Improving a minibinder against D,D-heptose 1,7-bisphosphate phosphatase

The target is D,D-heptose 1,7-bisphosphate phosphatase from Actinomycetes. Its binding site is made mostly of loops, with several arginines and aspartates alongside a stretch of valines, glycines and a tyrosine.

Target sequence: MSEPVTIPPARPDALWDIVFLDRDGTLNERVVGGYVDDPERVVLLPGAAGAVARLNAAGLPVVVVTNQRGLATGRLSEEQYAAVTARIADLLAARGAWIDATFVCRHDHGQCDCRKPADGLFRQALAAAPWADPARCVMVGDMPGDVAPARGLGITAYQLGTDVPDLAATVERILR

Starting binder, 70 residues: MRVENVFKNERGELVTIDVEAEDKRELVNRADKVVDEMAEKGYIPLTTDGEPVKSLEMFEDYIYYYKEEN

Modelled complex:
Amino acid sequence: MSEPVTIPPARPDALWDIVFLDRDGTLNERVVGGYVDDPERVVLLPGAAGAVARLNAAGLPVVVVTNQRGLATGRLSEEQYAAVTARIADLLAARGAWIDATFVCRHDHGQCDCRKPADGLFRQALAAAPWADPARCVMVGDMPGDVAPARGLGITAYQLGTDVPDLAATVERILR
Amino acid sequence: MRVENVFKNERGELVTIDVEAEDKRELVNRADKVVDEMAEKGYIPLTTDGEPVKSLEMFEDYIYYYKEEN
Repeated sequence: MSEPVTIPPARPDALWDIVFLDRDGTLNERVVGGYVDDPERVVLLPGAAGAVARLNAAGLPVVVVTNQRGLATGRLSEEQYAAVTARIADLLAARGAWIDATFVCRHDHGQCDCRKPADGLFRQALAAAPWADPARCVMVGDMPGDVAPARGLGITAYQLGTDVPDLAATVERILR
Repeated sequence: MRVENVFKNERGELVTIDVEAEDKRELVNRADKVVDEMAEKGYIPLTTDGEPVKSLEMFEDYIYYYKEEN
């Protein structure tokens, strides 16, 4: 029996209940023509670690919601996924930042309701945080498929490169 | 089901490769193999707007959600 994912509650005076982040293209650089599969090649996007640290300091739970279709197809092994995940955590920690929870879609297309642009990852996170109000949550991602499902649930969403230039600018806006 | 994919190399040369399959999942799988083959030749896939696709996942989603014309 697997342990459920838990999300720590936001600080009582926090401006938001949960900040959802995409991983690839929001925290770290995407890999052209591939998956992020090599921990030695992980590069955080400029200002991403500092932005996460600001969210942490504000008492906001930071929750990653990520599609990893490569796990279903064999393009990404669980060992590679774990190593990349650990590397991202190490790079964040070097700047005093952390992720509070991660929800991952491991499925191929058409086999689940969790793969974004479906909303299942958000619904899983909200079920794990019944104290959170979707209207007091934020989503940040770099693709239309990241923001559309969040908006459909009443979550405020920002698309990087469209609504805001980068994660740091987004965090400055939502913490005002 | 059929999708055309445009690829570009560092010299700006364009190649178009058609991918066909009976269903969308197989279409994505075959398109992924084309991406692998073209990468060996120094080509990367482009979006319909002519911009480099930033990741394989983005390409896979593009193929899967591509609306067929009938």

The binder meets this site with helix 1, helix 2, strand 3 and the loop before helix 2. Each variant is built on, and compared with, the best design so far, called the incumbent. All structures and binding outcomes here are computer predictions rather than measurements.

Variant 1. L46→H + S55→D ranks better than the starting design. Binder loop residue S55 hydrogen-bonds to target R30, whereas D55 forms a salt bridge with it, despite lying near the like-charged target D24. Position 46, on strand 3, makes no lasting target contact either way. The new charge pair is the likelier cause, though it is not tested alone. Both substitutions carry forward.

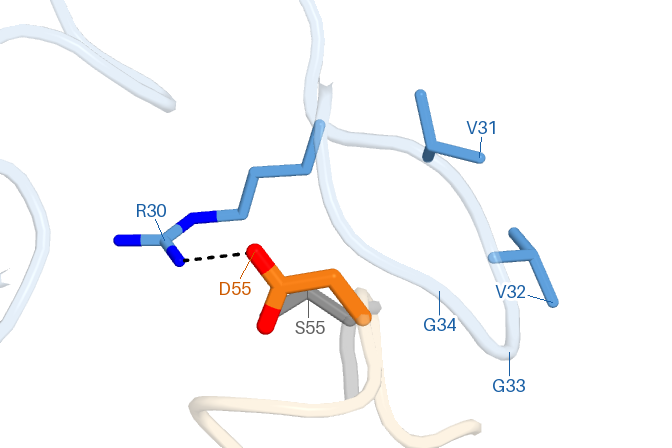
S55→D beside target R30 and V31–G34, with the old side chain gray, the new one orange and target residues blue. These views use one predicted model apiece and draw its polar contacts as dashes; the text goes by what most predictions agree on, which may be fewer bonds.

Variant 2. D32→Y + L56→M ranks far worse, and no reliable binding pose emerges. In the incumbent, D32 on helix 1 forms salt bridges with target R69 and R75, while L56 on helix 2 rests against target G33, G34, Y35 and R75. Tyrosine removes the charge and methionine changes the packing shape, so either could be responsible.

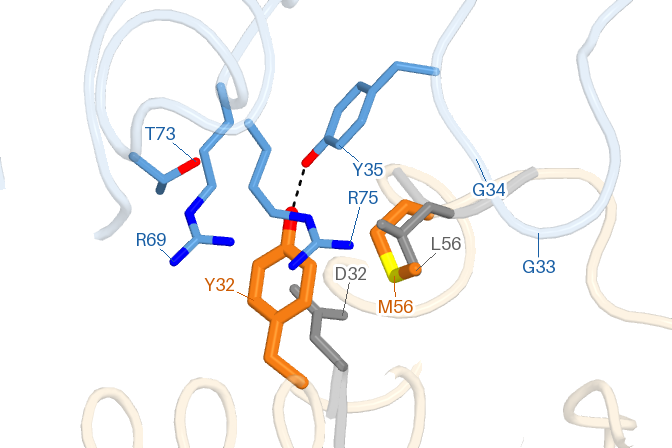
D32→Y + L56→M with target G33, G34, Y35, R69 and R75.

Variant 3. R25→Q + D55→S is strongly disfavored by the calculation, which cannot place the binder with confidence. R25 on helix 1 lies against target D108 and Q111, and glutamine lacks its reach and positive charge. Restoring S55 also gives up the salt bridge to target R30. The starting design accommodates that serine, which casts some suspicion on Q25.

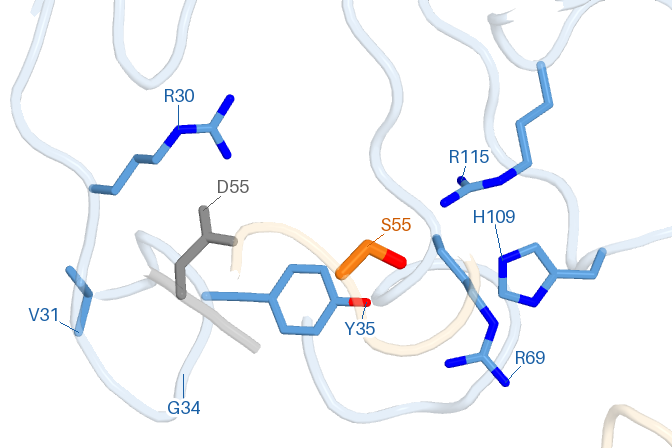
D55→S laid onto the incumbent's pose, with target R30, V31, G34 and Y35.

Variant 4. With D36→L + Y64→L, predicted binding is much weaker. On helix 1, a salt bridge from D36 to target R75 gives way to simple packing. On helix 2, leucine still touches target H109, but without tyrosine's flat ring. Neighboring contacts shift too, with binder I44 leaving target V32. The lost charge pair is a plausible contributor.

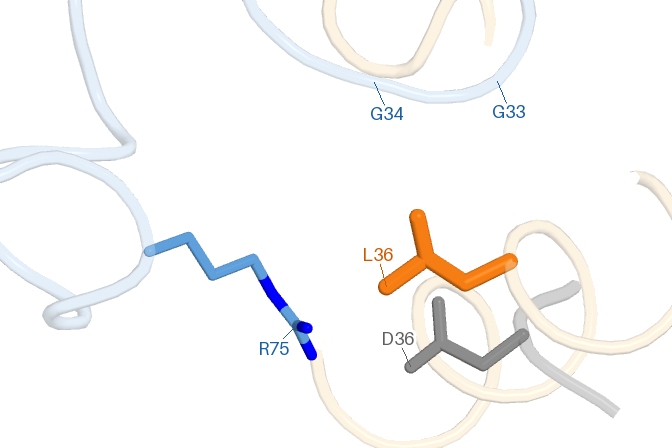
D36→L near target G33, G34 and R75.

Variant 5. K54→S ranks lower. The long lysine in the binder's loop packs against target R30, while serine only grazes target V31, V32 and G33. This substitution stands alone, and it suggests that side-chain reach is useful here, even beside another positive residue.

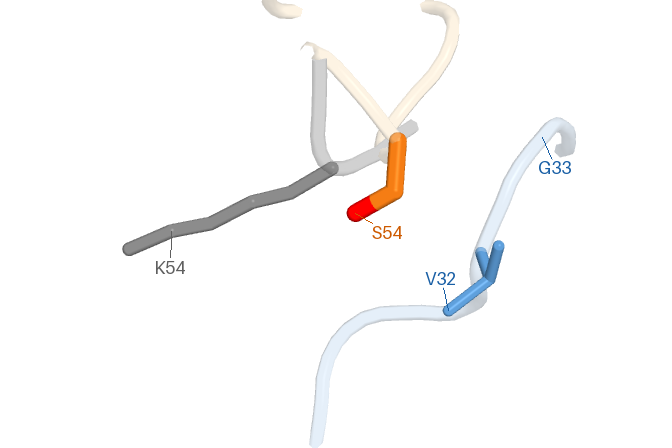
K54→S with target V32 and G33, the old binder laid onto the new pose.

Variant 6. D36→N + E57→K is expected to be a far weaker binder, and its placement is uncertain. Asparagine neutralizes the binder's D36, a partner of target R75. On helix 2, E57 packs against target Y35 and N67 and pairs with target R115, which a lysine would tend to repel. Both changes remove an acid facing an arginine, and their effects cannot be separated.

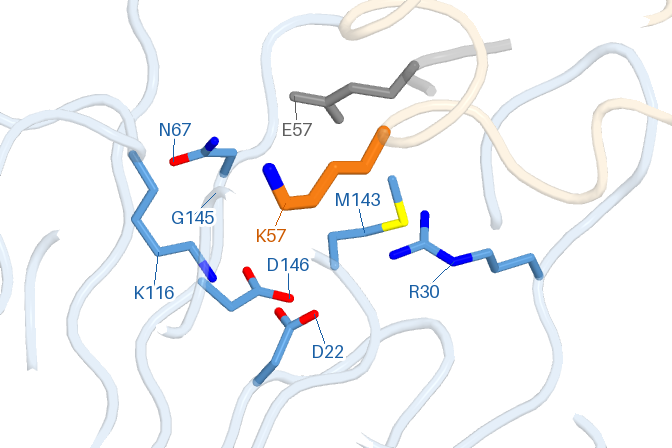
E57→K laid onto the incumbent's pose, with target R30, N67, K116 and M143.

Variant 7. M58→F + Y64→M ranks much lower, with no dependable model of the complex. Both positions lie on helix 2, where M58 touches target M143 and Y64 touches target H109. A rigid ring may fit poorly in place of the flexible methionine, or the tyrosine ring may be missed.

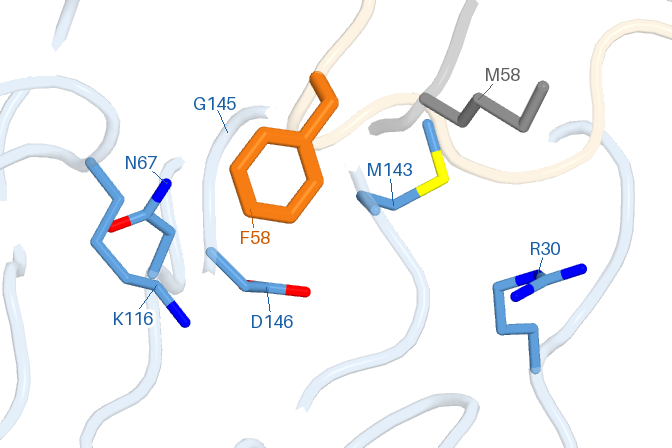
M58→F among target R30, N67, K116 and M143.

Variant 8. D32→P is heavily disfavored, and the binder finds no convincing pose. Proline cannot make the aspartate's salt bridges to target R69 and R75. It also lacks a backbone amide hydrogen and may distort helix 1, so the result could reflect charge, shape or both.

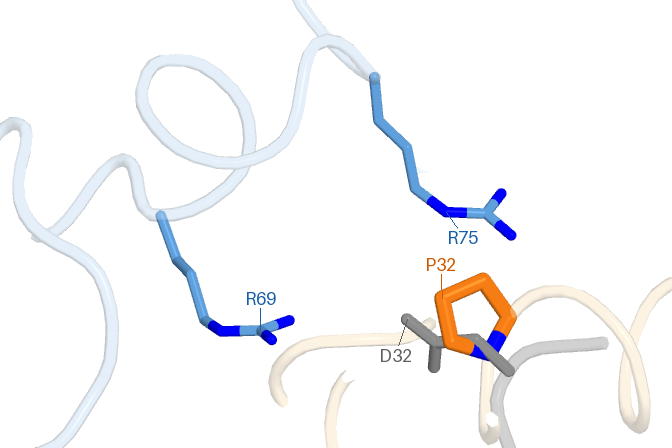
D32→P laid onto the incumbent's pose, beside target R69 and R75.

Variant 9. Predicted binding is stronger with E60→F. The glutamate on helix 2 hydrogen-bonds to target Y35 and forms a salt bridge with target R69. Phenylalanine gives these up and packs against target R69 and R75 instead. Aromatic rings can lie favorably against arginine side chains, and here that appears to be worth more than the polar contacts. This variant becomes the incumbent.

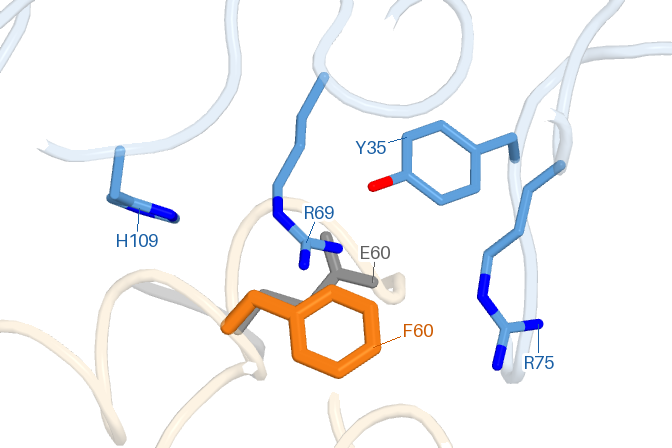
E60→F with target Y35, R69, R75 and H109.

Variant 10. T48→I + Y66→K ranks higher. Neither position 48 on strand 3 nor position 66 in a loop touches the target consistently, before or after. Contacts elsewhere rearrange, with binder I44 settling back on target V32 and binder K54 losing a backbone hydrogen bond to it. These shifts do not explain the gain. Both substitutions are kept.

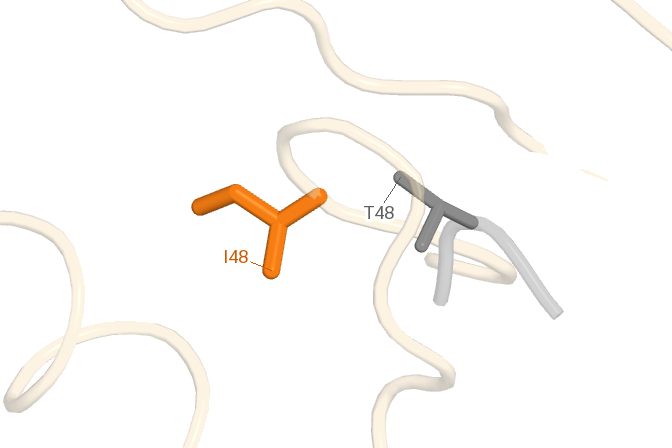
T48→I, the old binder laid onto the new pose, with no target residue close enough to draw.

Variant 11. M58→L + D61→I ranks far worse and yields no trustworthy pose. D61 on helix 2 hydrogen-bonds to target H109 and forms a salt bridge with target R115, and isoleucine can do neither. That looks more disruptive than putting leucine against target M143, but the pair does not prove it.

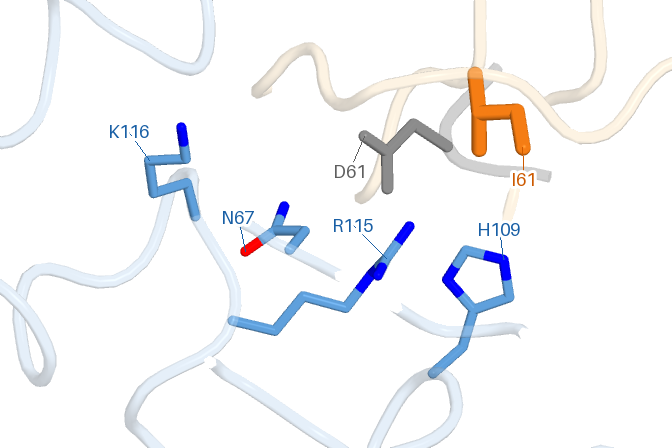
D61→I near target N67, H109, R115 and K116.

Variant 12. For D55→N + E57→I, predicted binding is far weaker. The binder adopts a different pose, in which N55 has no stable contact to replace the salt bridge with target R30. Binder E57 had paired with target R115 and hydrogen-bonded to the backbone of target R69, whereas I57 lies against target D142 and M143. These acids probably help fix the binder's orientation.

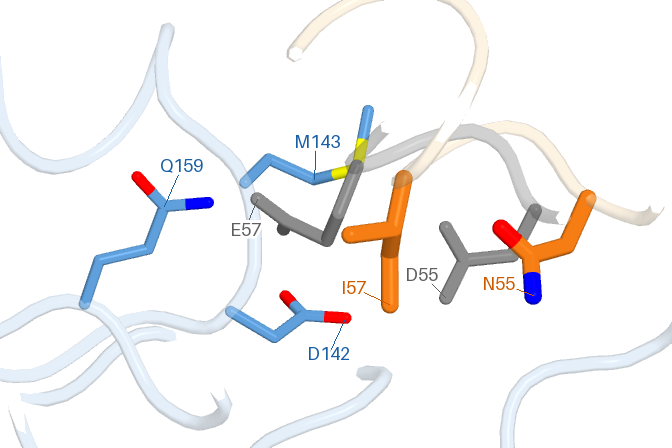
D55→N + E57→I with target D142, M143 and Q159, the old binder laid onto the new pose.

Variant 13. The calculation strongly disfavors V35→D + L56→S and leaves the pose unresolved. Binder V35, on helix 1, only brushes target R75. Binder L56 covers target G33, G34 and Y35, with a backbone hydrogen bond to G34. Serine could keep that bond but offers little nonpolar surface, and the new aspartate might also unsettle the binder's fold.

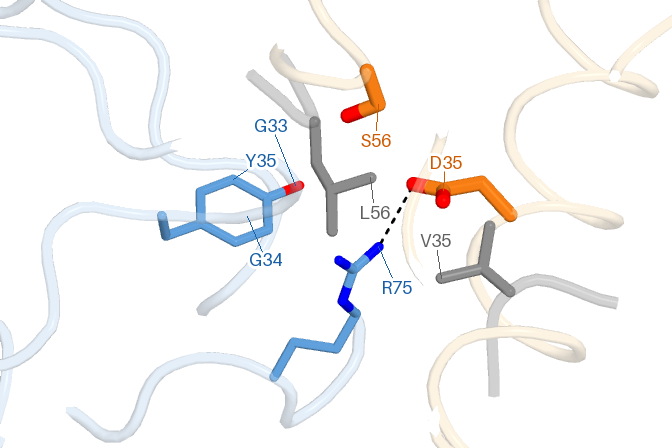
V35→D + L56→S with target G33, G34, Y35 and R75.

Variant 14. R25→G + V53→I is expected to be a much weaker binder. In the incumbent, R25 forms a salt bridge with target D108 and hydrogen-bonds to the backbone of target H109. Glycine keeps neither contact and may loosen helix 1. Loop position 53 stays marginal, skimming target V32 with either side chain. Binder K54 gains a salt bridge to target D142, but binder I44 and Y65 lose their packing on the target. Removing the arginine seems the likelier cause.

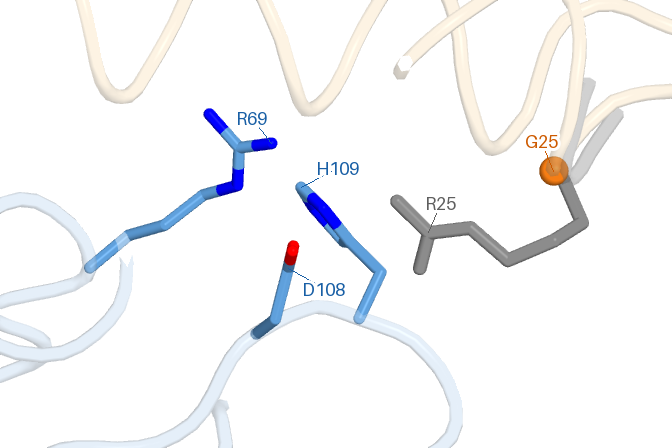
R25→G near target R69, D108 and H109.

Variant 15. N5→I + D32→E ranks about the same. Position 5, on strand 1, has no steady contact with the target. Binder E32 preserves the salt bridges to target R69 and R75, so either acid appears to serve here. The incumbent stays.

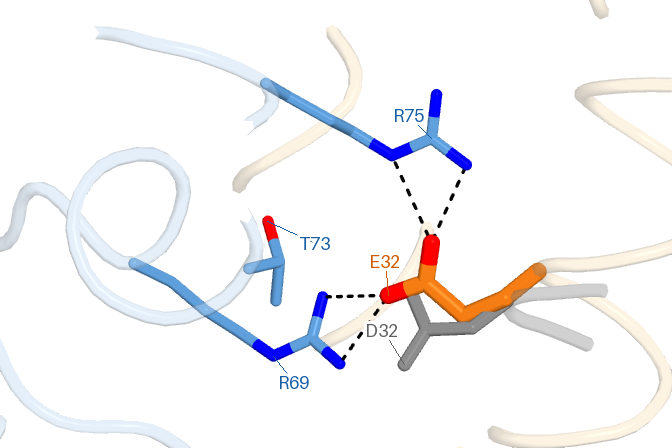
D32→E with target R69, T73 and R75.

The best design is variant 10, carrying L46→H + T48→I + S55→D + E60→F + Y66→K. It ranks far better than the starting design, and its interface is predicted with confidence.

Final sequence: MRVENVFKNERGELVTIDVEAEDKRELVNRADKVVDEMAEKGYIPHTIDGEPVKDLEMFFDYIYYKKEEN

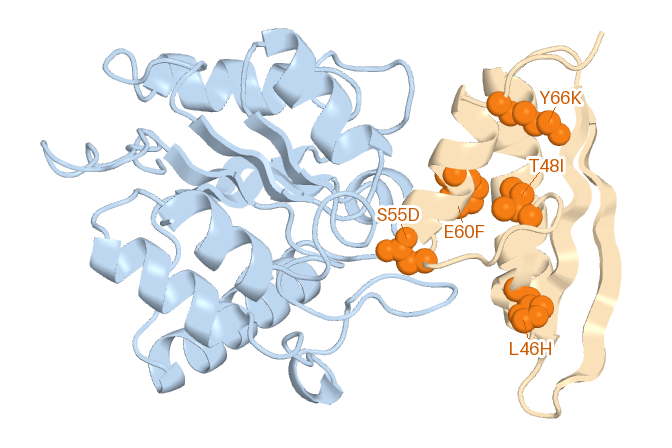
The final complex, with the target pale blue, the binder pale orange and side chains that differ from the start as orange spheres.

The predictions favor a binder that meets this target's arginines with acids: D or E at 32 for R69 and R75, D36 for R75, D55 for R30, and E57 and D61 for R115. Binder R25 supplies the opposite charge for target D108. At position 60, an aromatic ring against target R69 and R75 is preferred to another acid.

Around these charges, the favored design packs its long K54 on target R30 and M143, L56 on target G33–Y35, M58 on target M143 and Y64 on target H109. The calculations argue against proline at 32 and serine at 54. They also discourage stripping the charge from 25, 32, 36, 55, 57 or 61 and replacing L56, M58 or Y64, although that evidence comes mostly from paired substitutions and is less certain for any one position.